# A minibinder against a Streptosporangiales SDR family oxidoreductase

The starting design is a 91-residue minibinder that lays its first strand alongside a strand of its target, an SDR family oxidoreductase from Streptosporangiales. Its first helix rests on one flank, its second strand and following loops on the other. All structures and binding effects here are computed, not measured.

Target: EASEAAVAGAVDVNVLGPVNVARAAHPYLRESGGALLFYTAPGPRRGQAGHGLYRATKAAVVELTRALADEWEGEGIRVNCVNPCRPGTPVSASGQEPHVLPSPRAVAVTSVGVLASGLTGQVVDVLADDE

Starting binder: MRRDPIVVSPPVGDPAPADPAERRRVRRRLLILLALVEELERIRVPQPVYIVPIRGADDPPARLPRRIPRTSPAESLAASRREIRRLLREV

Folding the sequences together gives this model.
């Protein structure tokens, strides 16, 4: 299925990277409280090579978000994750991704809303800005 | 003054992948980041914001500053915008 290099790359970017950023950011965040925002990454669709790995790495980011929020609550640090693909929204009938995905601006507006909120430990789906 | 730092860490990956579908995903992630910088600039966010694109396991720790930079939030965001645009040109 996926090559060894492709598997390692996906784990590096989607799992180890977020962990390493959290470790590096913690000293800054703990000084006065702060916020850490992750994103789930889109990946291969069901039936495409690498889909299972994509689901696994997405689950890892979600659980990392929840775990860090719990661990850092006493330090006033909020940790959340934005999902740039709405759950339950079907991929387009043609299999093309862009037409059913929220615009980059919609994702950005949601991200700012999360950062300005008191939320922690949440995975926030982006609402489509279509119209 | 707000000194509550914000760290945003999107998974970007290799900006020039061979697979066309992965190239489209990388481009979308970078466009999301650019839109985020633009929105943060528009509202004049007062907190220091660090946007840390993850390109591999080692990259984010090496690129985070050891302490809060003295540059203003606006200067930090402008630097992020330049870096994101540079990455977009590679996709």
């Amino acid at each position: 299925e996926a090559s060894e290099a492709a598997v390692a790359g996906a784990v590096d970017v989607n799992v180890l990277g977020p962990v390493n950023v959290a470790r590096a950011a913690h000293p800054y965040l703990r000084e006065s409280g702060g916020a850490l925002l992750f994103y789930t990454a889109p990946g291969p669709r069901r039936g495409q090579a690498g889909h299972g790995l994509y689901r696994a790495t997405k689950a890892a980011v979600v659980e990392l978000t929840r775990a860090l929020a719990d661990e850092w609550e006493g330090e006033g640090i909020r940790v959340n994750c934005v999902n740039p693909c709405r759950p339950g929204t079907p991929v387009s009938a043609s299999g093309q991704e862009p037409h059913v995905l929220p615009s980059p601006r919609a994702v950005a507006v949601t991200s700012v809303g999360v950062l300005a909120s008191g939320l922690t430990g949440q995975v926030v789906d982006v609402l489509a800005d279509d119209e | 003054m707000r000194r509550d730092p914000i760290v945003v860490s999107p998974p970007v990956g290799d900006p020039a992948p061979a697979d066309p579908a992965e190239r489209r995903r990388v481009r979308r992630r970078l466009l999301i980041l650019l839109a985020l910088v633009e929105e943060l600039e528009r509202i004049r966010v007062p907190q220091p914001v660090y946007i840390v694109p993850i390109r591999g396991a080692d990259d984010p720790p090496a690129r985070l500053p050891r302490r809060i930079p003295r540059t203003s939030p606006a200067e930090s965001l402008a630097a992020s915008r330049r870096e994101i645009r540079r990455l977009l040109r590679e996709v």

The paired strands share backbone hydrogen bonds at target Ala35 and Leu37. Binder Ile32 sits on target Pro104 and Val107, while binder Ile54 covers the target helix around Val21. Mutations are always in the binder, and each trial is compared with the parent, the best design so far.

## Trial 1: D4P+G56S+P60A+L64V

Binder Asp4 hydrogen-bonds to target Ser32, and Gly56 grazes target Asp12. Binder Pro60 and Leu64 rest on target Val21 and Ala24, respectively. The variant ranks better and becomes the parent. Pro4 gives up the hydrogen bond and Ala60 loosens, but Val64 spans target Val21, Ala24 and Ala25. That broader nonpolar fit may help, though no mutation is isolated.

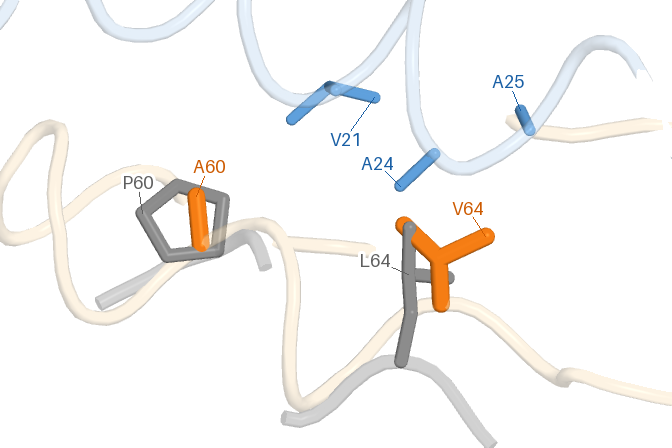
L64V and P60A by target Val21, Ala24 and Ala25, with old side chains gray, new ones orange and target residues blue. In every panel, a dashed line is a polar contact in that particular model; the discussion ignores those that don't recur across predictions.

## Trial 2: S9A+I68P

Binder Ser9 lies against target Val21 and Phe38, and Ile68 against target Tyr28. The pair comes out ahead in the prediction and is carried forward. Both positions keep their partners. Alanine plausibly suits its greasy surroundings better than a hydroxyl does, though Pro68 may also contribute.

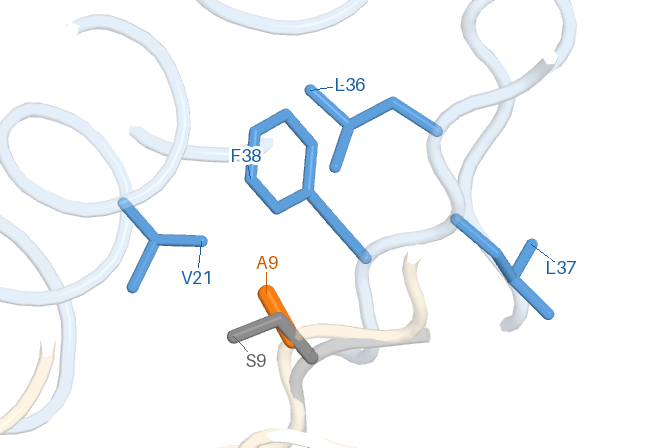
S9A with target Val21, Leu36, Leu37 and Phe38.

## Trial 3: R3P+A79R

Binder Arg3 only brushes target Ser32, and Ala79 has no lasting target contact. The change is predicted to be neutral, so the parent stays. Neither new residue engages the target, consistent with peripheral positions.

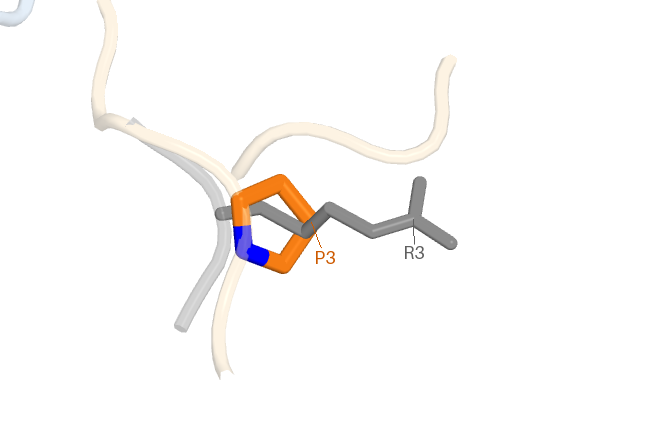
R3P, with no target residue near enough to draw.

## Trial 4: R29Y+L40D

Binder Arg29 skims target Ala41 and Pro42, while Leu40 packs against target Val112. This variant ranks worse. Tyr29 gains packing and a hydrogen bond to the backbone of target Thr40, but Asp40 nearly loses Val112. Putting a carboxylate beside that nonpolar side chain may outweigh the gains.

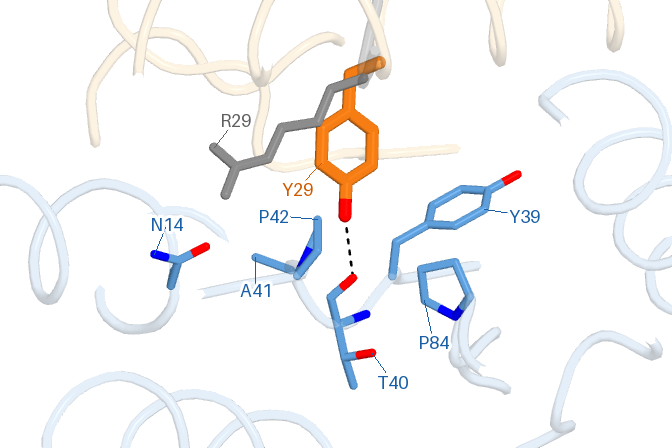
R29Y among target Asn14, Tyr39, Thr40, Ala41, Pro42 and Pro84.

## Trial 5: A35I+I54L

Binder Ala35 touches target Pro104, and Ile54 covers target Val13, Gly17, Pro18 and Val21. The result is expected to be a weaker binder. Ile35 adds target Arg105 and Ala108, whereas Leu54 lets go of target Val13 and Pro18. Isoleucine's branching may fit this helix face better, although extra bulk at 35 could also hurt.

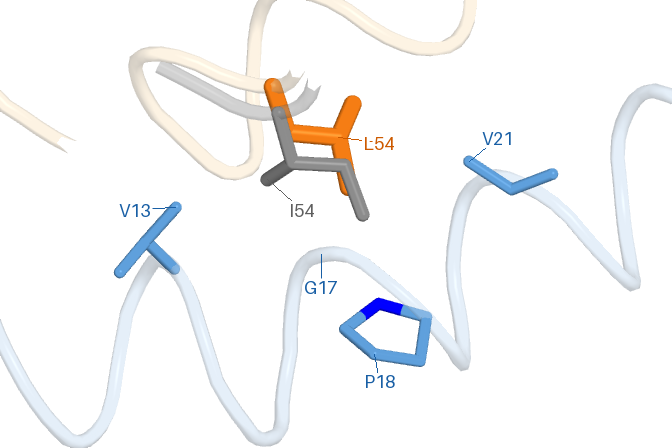
I54L over target Val13, Gly17, Pro18 and Val21.

## Trial 6: V8E+R29M

Binder Val8 sits on target Leu37 and Tyr39, and Arg29 lightly meets target Ala41 and Pro42. The variant falls far behind in the prediction. It has no reliable placement, so new contacts cannot be read. A charge on the strand's hydrophobic face is a plausible but unproven cause.

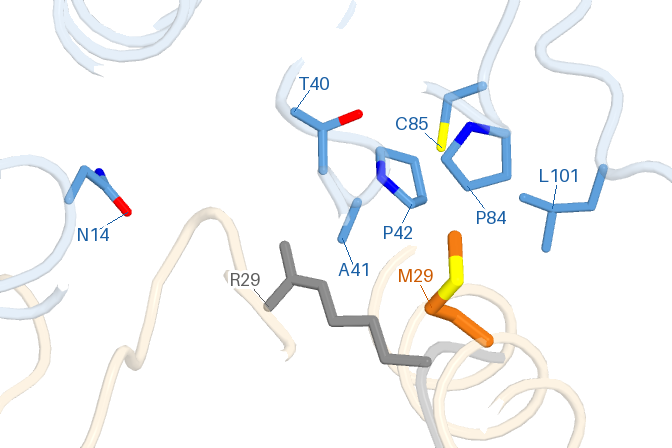
R29M in an uncertain model, near target Thr40, Ala41, Pro42 and Pro84.

## Trial 7: A9R+L31Y

Binder Ala9 nestles against target Val21 and Phe38 and pairs with the backbone of target Leu37; Leu31 touches target Pro104. The combination is predicted to be deleterious. Tyr31 keeps its partner, but Arg9 loses both packing and pairing, suggesting that a long, charged side chain does not fit here.

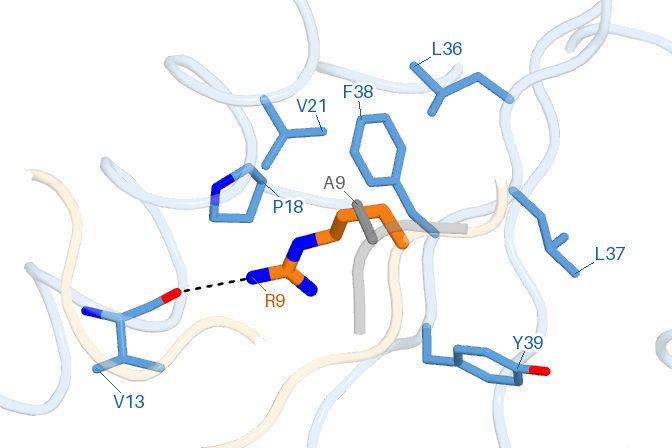
A9R near target Val21, Leu37, Phe38 and Tyr39.

## Trial 8: R3Q+G13D+S56D+V64T

Binder Arg3, Gly13 and Ser56 graze target Ser32, Val13 and Asp12, respectively, while Val64 covers target Val21, Ala24 and Ala25. This set ranks far worse. Thr64 retains only a slight touch on Ala24, Asp56 leaves the target, and binder Ala57 loses its backbone hydrogen bond to target Asp12. Polarity on a nonpolar patch and repulsion between aspartates may both contribute.

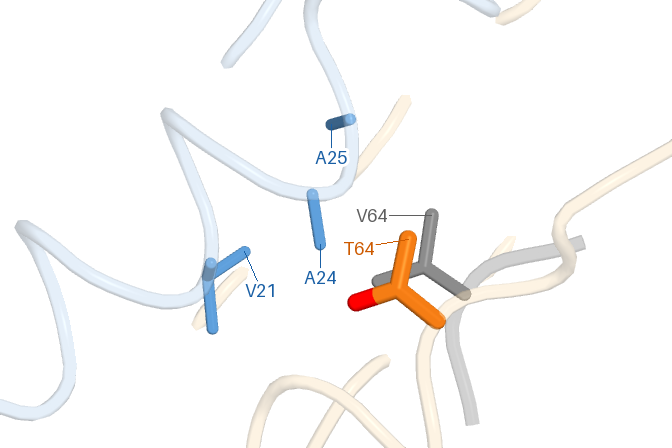
V64T beside target Val21, Ala24 and Ala25.

## Trial 9: G13Y+A60F

Binder Gly13 and Ala60 make glancing contact with target Val13 and Val21, respectively. The pair comes out behind in the prediction. Both rings add packing, and Tyr13 hydrogen-bonds to target Asn14. However, binder Ala57 loses its hold on target Leu16 and Asn20, so the added bulk may displace that loop.

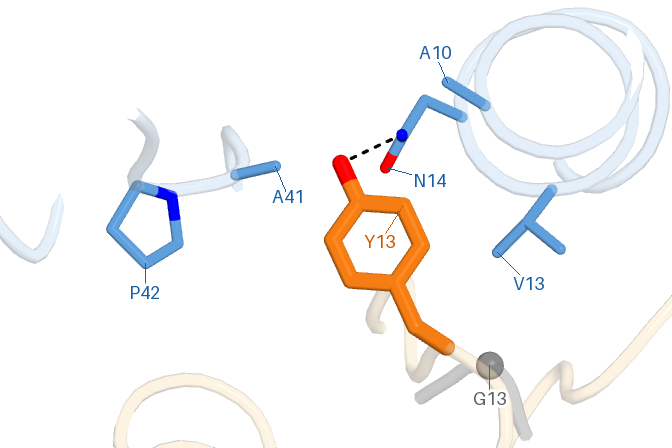
G13Y near target Ala10, Val13 and Asn14.

## Trial 10: L36V+Y50I

Binder Leu36 sits loosely near target Ala108 and Val112, and Tyr50 packs and hydrogen-bonds with target Tyr28. The variant ranks about level, and the parent stays. Val36 settles on Ala108, while Ile50 keeps the packing without the hydrogen bond, which therefore looks dispensable.

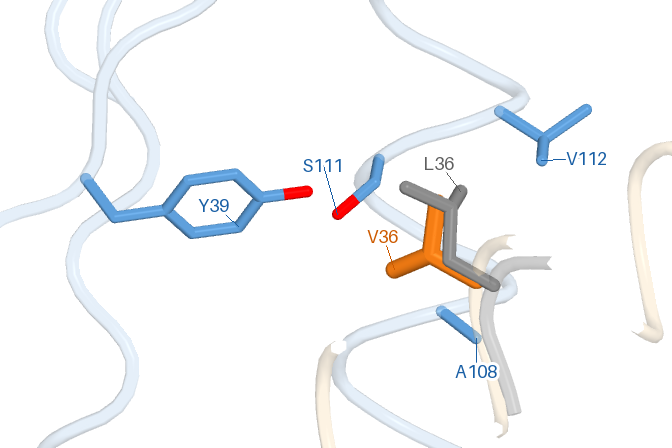
L36V with target Tyr39, Ala108, Ser111 and Val112.

## Trial 11: P10M+P61A

Binder Pro10 rests on target Tyr39, and Pro61 on target Asn20. This variant is expected to be a stronger binder and becomes the parent. Met10 keeps Tyr39, Ala61 eases off Asn20, and binder Ala9 gains backbone pairing with target Tyr39. Removing proline's constraint may let the strand pair further, though the two mutations are not separated.

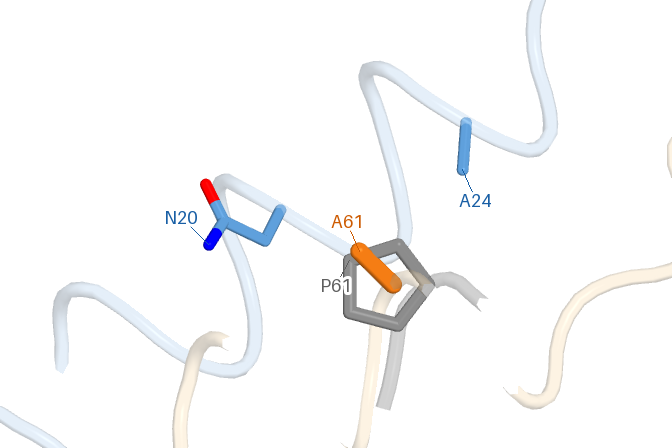
P61A next to target Asn20 and Ala24.

## Trial 12: I6Y+M10Q+A35E+A57P

Binder Ile6, Met10 and Ala35 touch target Leu115, Tyr39 and Pro104, respectively; the backbone of binder Ala57 hydrogen-bonds to target Asp12 and Asn20. The set is predicted to be strongly deleterious. Most contacts persist, but Pro57, lacking an amide hydrogen, loses the bond to Asp12. That loss may matter, as may the greater polarity of Gln10 and Glu35.

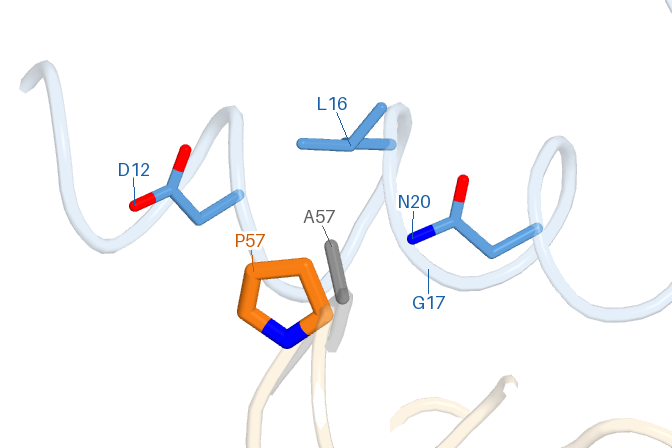
A57P with target Asp12, Leu16, Gly17 and Asn20.

## Trial 13: G13F+Y50S

Binder Gly13 brushes target Val13, and Tyr50 packs and hydrogen-bonds with target Tyr28. The prediction is essentially unchanged, so neither mutation is kept. Phe13 packs against target Gly9 and Val13, while Ser50 largely releases Tyr28. The effects may cancel, or both may be small.

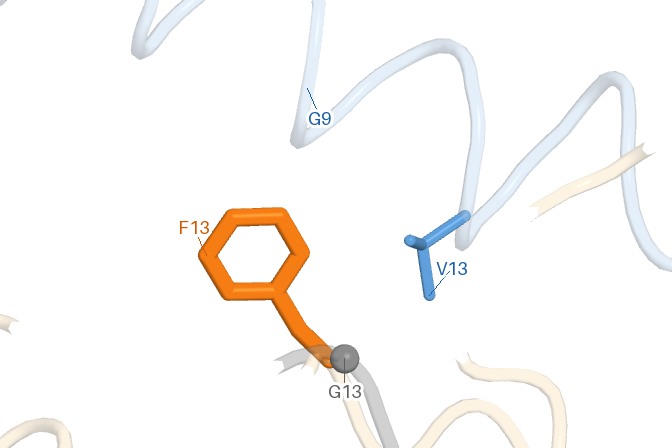
G13F beside target Gly9 and Val13.

## Trial 14: R25G+R29Q

Binder Arg25 lies on target Gly43; Arg29 touches target Ala41 and hydrogen-bonds to the backbone of target Pro42. The pair is predicted to be neutral and is not kept. Gly25 grazes Pro42, and Gln29 packs there without the bond, suggesting that neither arginine is essential.

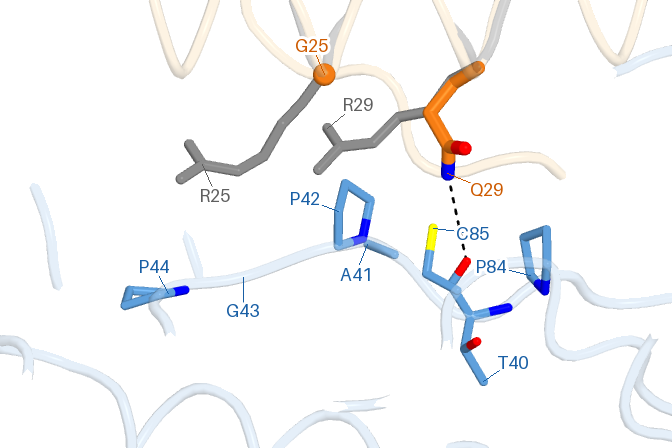
R29Q and R25G along the target loop from Thr40 to Pro44.

## Trial 15: A9Y+P65E

Binder Ala9 fits against target Val21 and Phe38, while Pro65 skims target Tyr28. The variant ranks worse. Tyr9 preserves strand pairing and reaches target Val13, Gly17 and Pro18, and Glu65 meets target Ala24. These gains do not explain the result, but binder Val7 loses target Ala25 and Leu29, perhaps reflecting crowding.

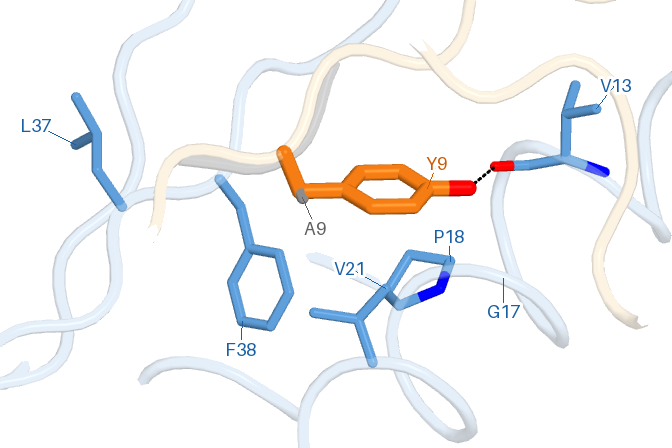
A9Y among target Val13, Gly17, Pro18, Val21, Leu37 and Phe38.

## Trial 16: V64L+P65R

Binder Val64 covers target Val21, Ala24 and Ala25, and Pro65 lightly touches target Tyr28. The variant comes out level in the prediction, leaving the parent in place. Leu64 covers the same patch, and Arg65 makes no lasting contact. Either aliphatic residue seems to serve at 64, so L64V alone may not explain the first trial.

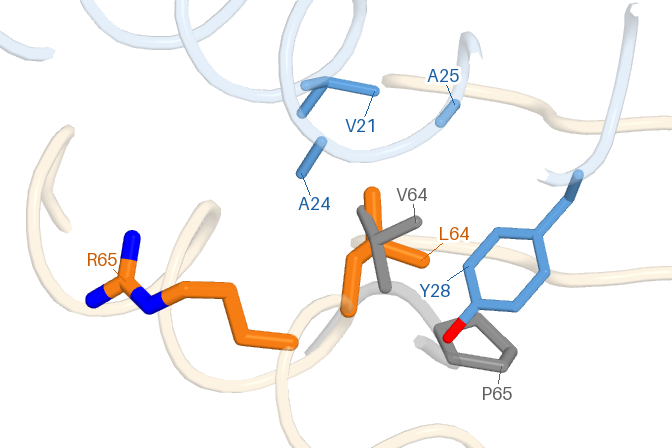
V64L and P65R near target Val21, Ala24, Ala25 and Tyr28.

## Trial 17: P4G+I32V

Binder Pro4 grazes the target loop at Gly33, and Ile32 contacts target Tyr39, Pro84, Pro104 and Val107. The pair ranks about the same and is not kept. Gly4 stays marginal and Val32 loses only Pro84, so a slightly smaller hydrophobe appears tolerated.

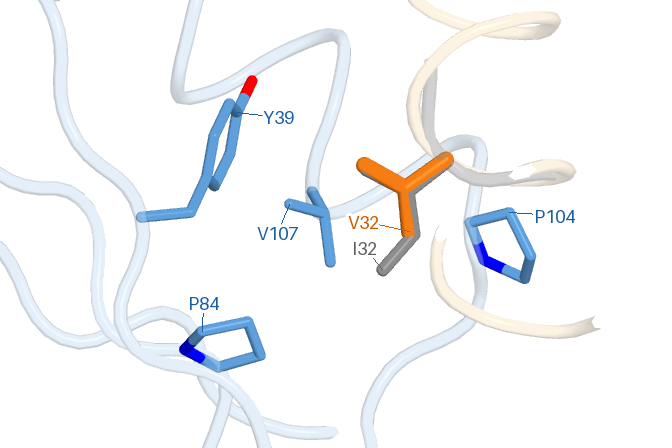
I32V with target Tyr39, Pro84, Pro104 and Val107.

## The final design

The best design comes from trial 11 and carries D4P+S9A+P10M+G56S+P60A+P61A+L64V+I68P. It ranks far better than the start, with a confidently predicted interface.

Final binder: MRRPPIVVAMPVGDPAPADPAERRRVRRRLLILLALVEELERIRVPQPVYIVPIRSADDAAARVPRRPPRTSPAESLAASRREIRRLLREV

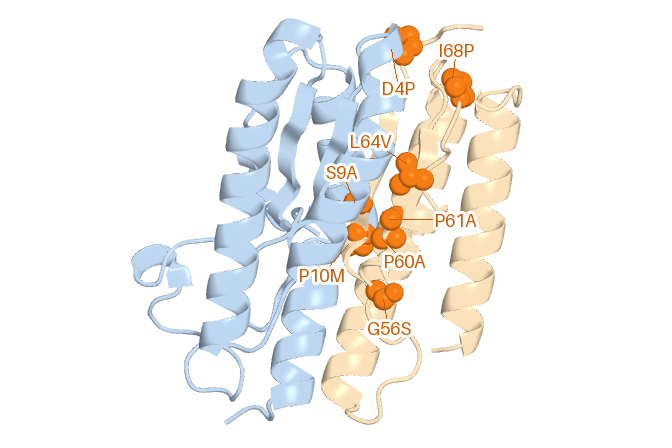
The final complex, target pale blue and binder pale orange, with side chains changed from the start as orange spheres.

## What this target wants

The predictions favor a binder strand paired with target Ala35, Leu37 and Tyr39, with nonpolar side chains at binder positions 7 and 8, alanine at 9 and methionine at 10. Against the target helix around Val21, they favor binder Ile54, valine or leucine at 64, and an amide at 57 free to bond with target Asp12. On the other flank, they favor aliphatic residues at binder 32 and 40, facing target Pro104 and Val112.

Because mutations come in groups, individual penalties remain inferences. The predictions argue against bulk at binder 9 or 60, acids at 8, 40 or 56, threonine at 64 and proline at 57. Extra contacts seem to offer little when they disturb the strand or the loop around binder Ala57.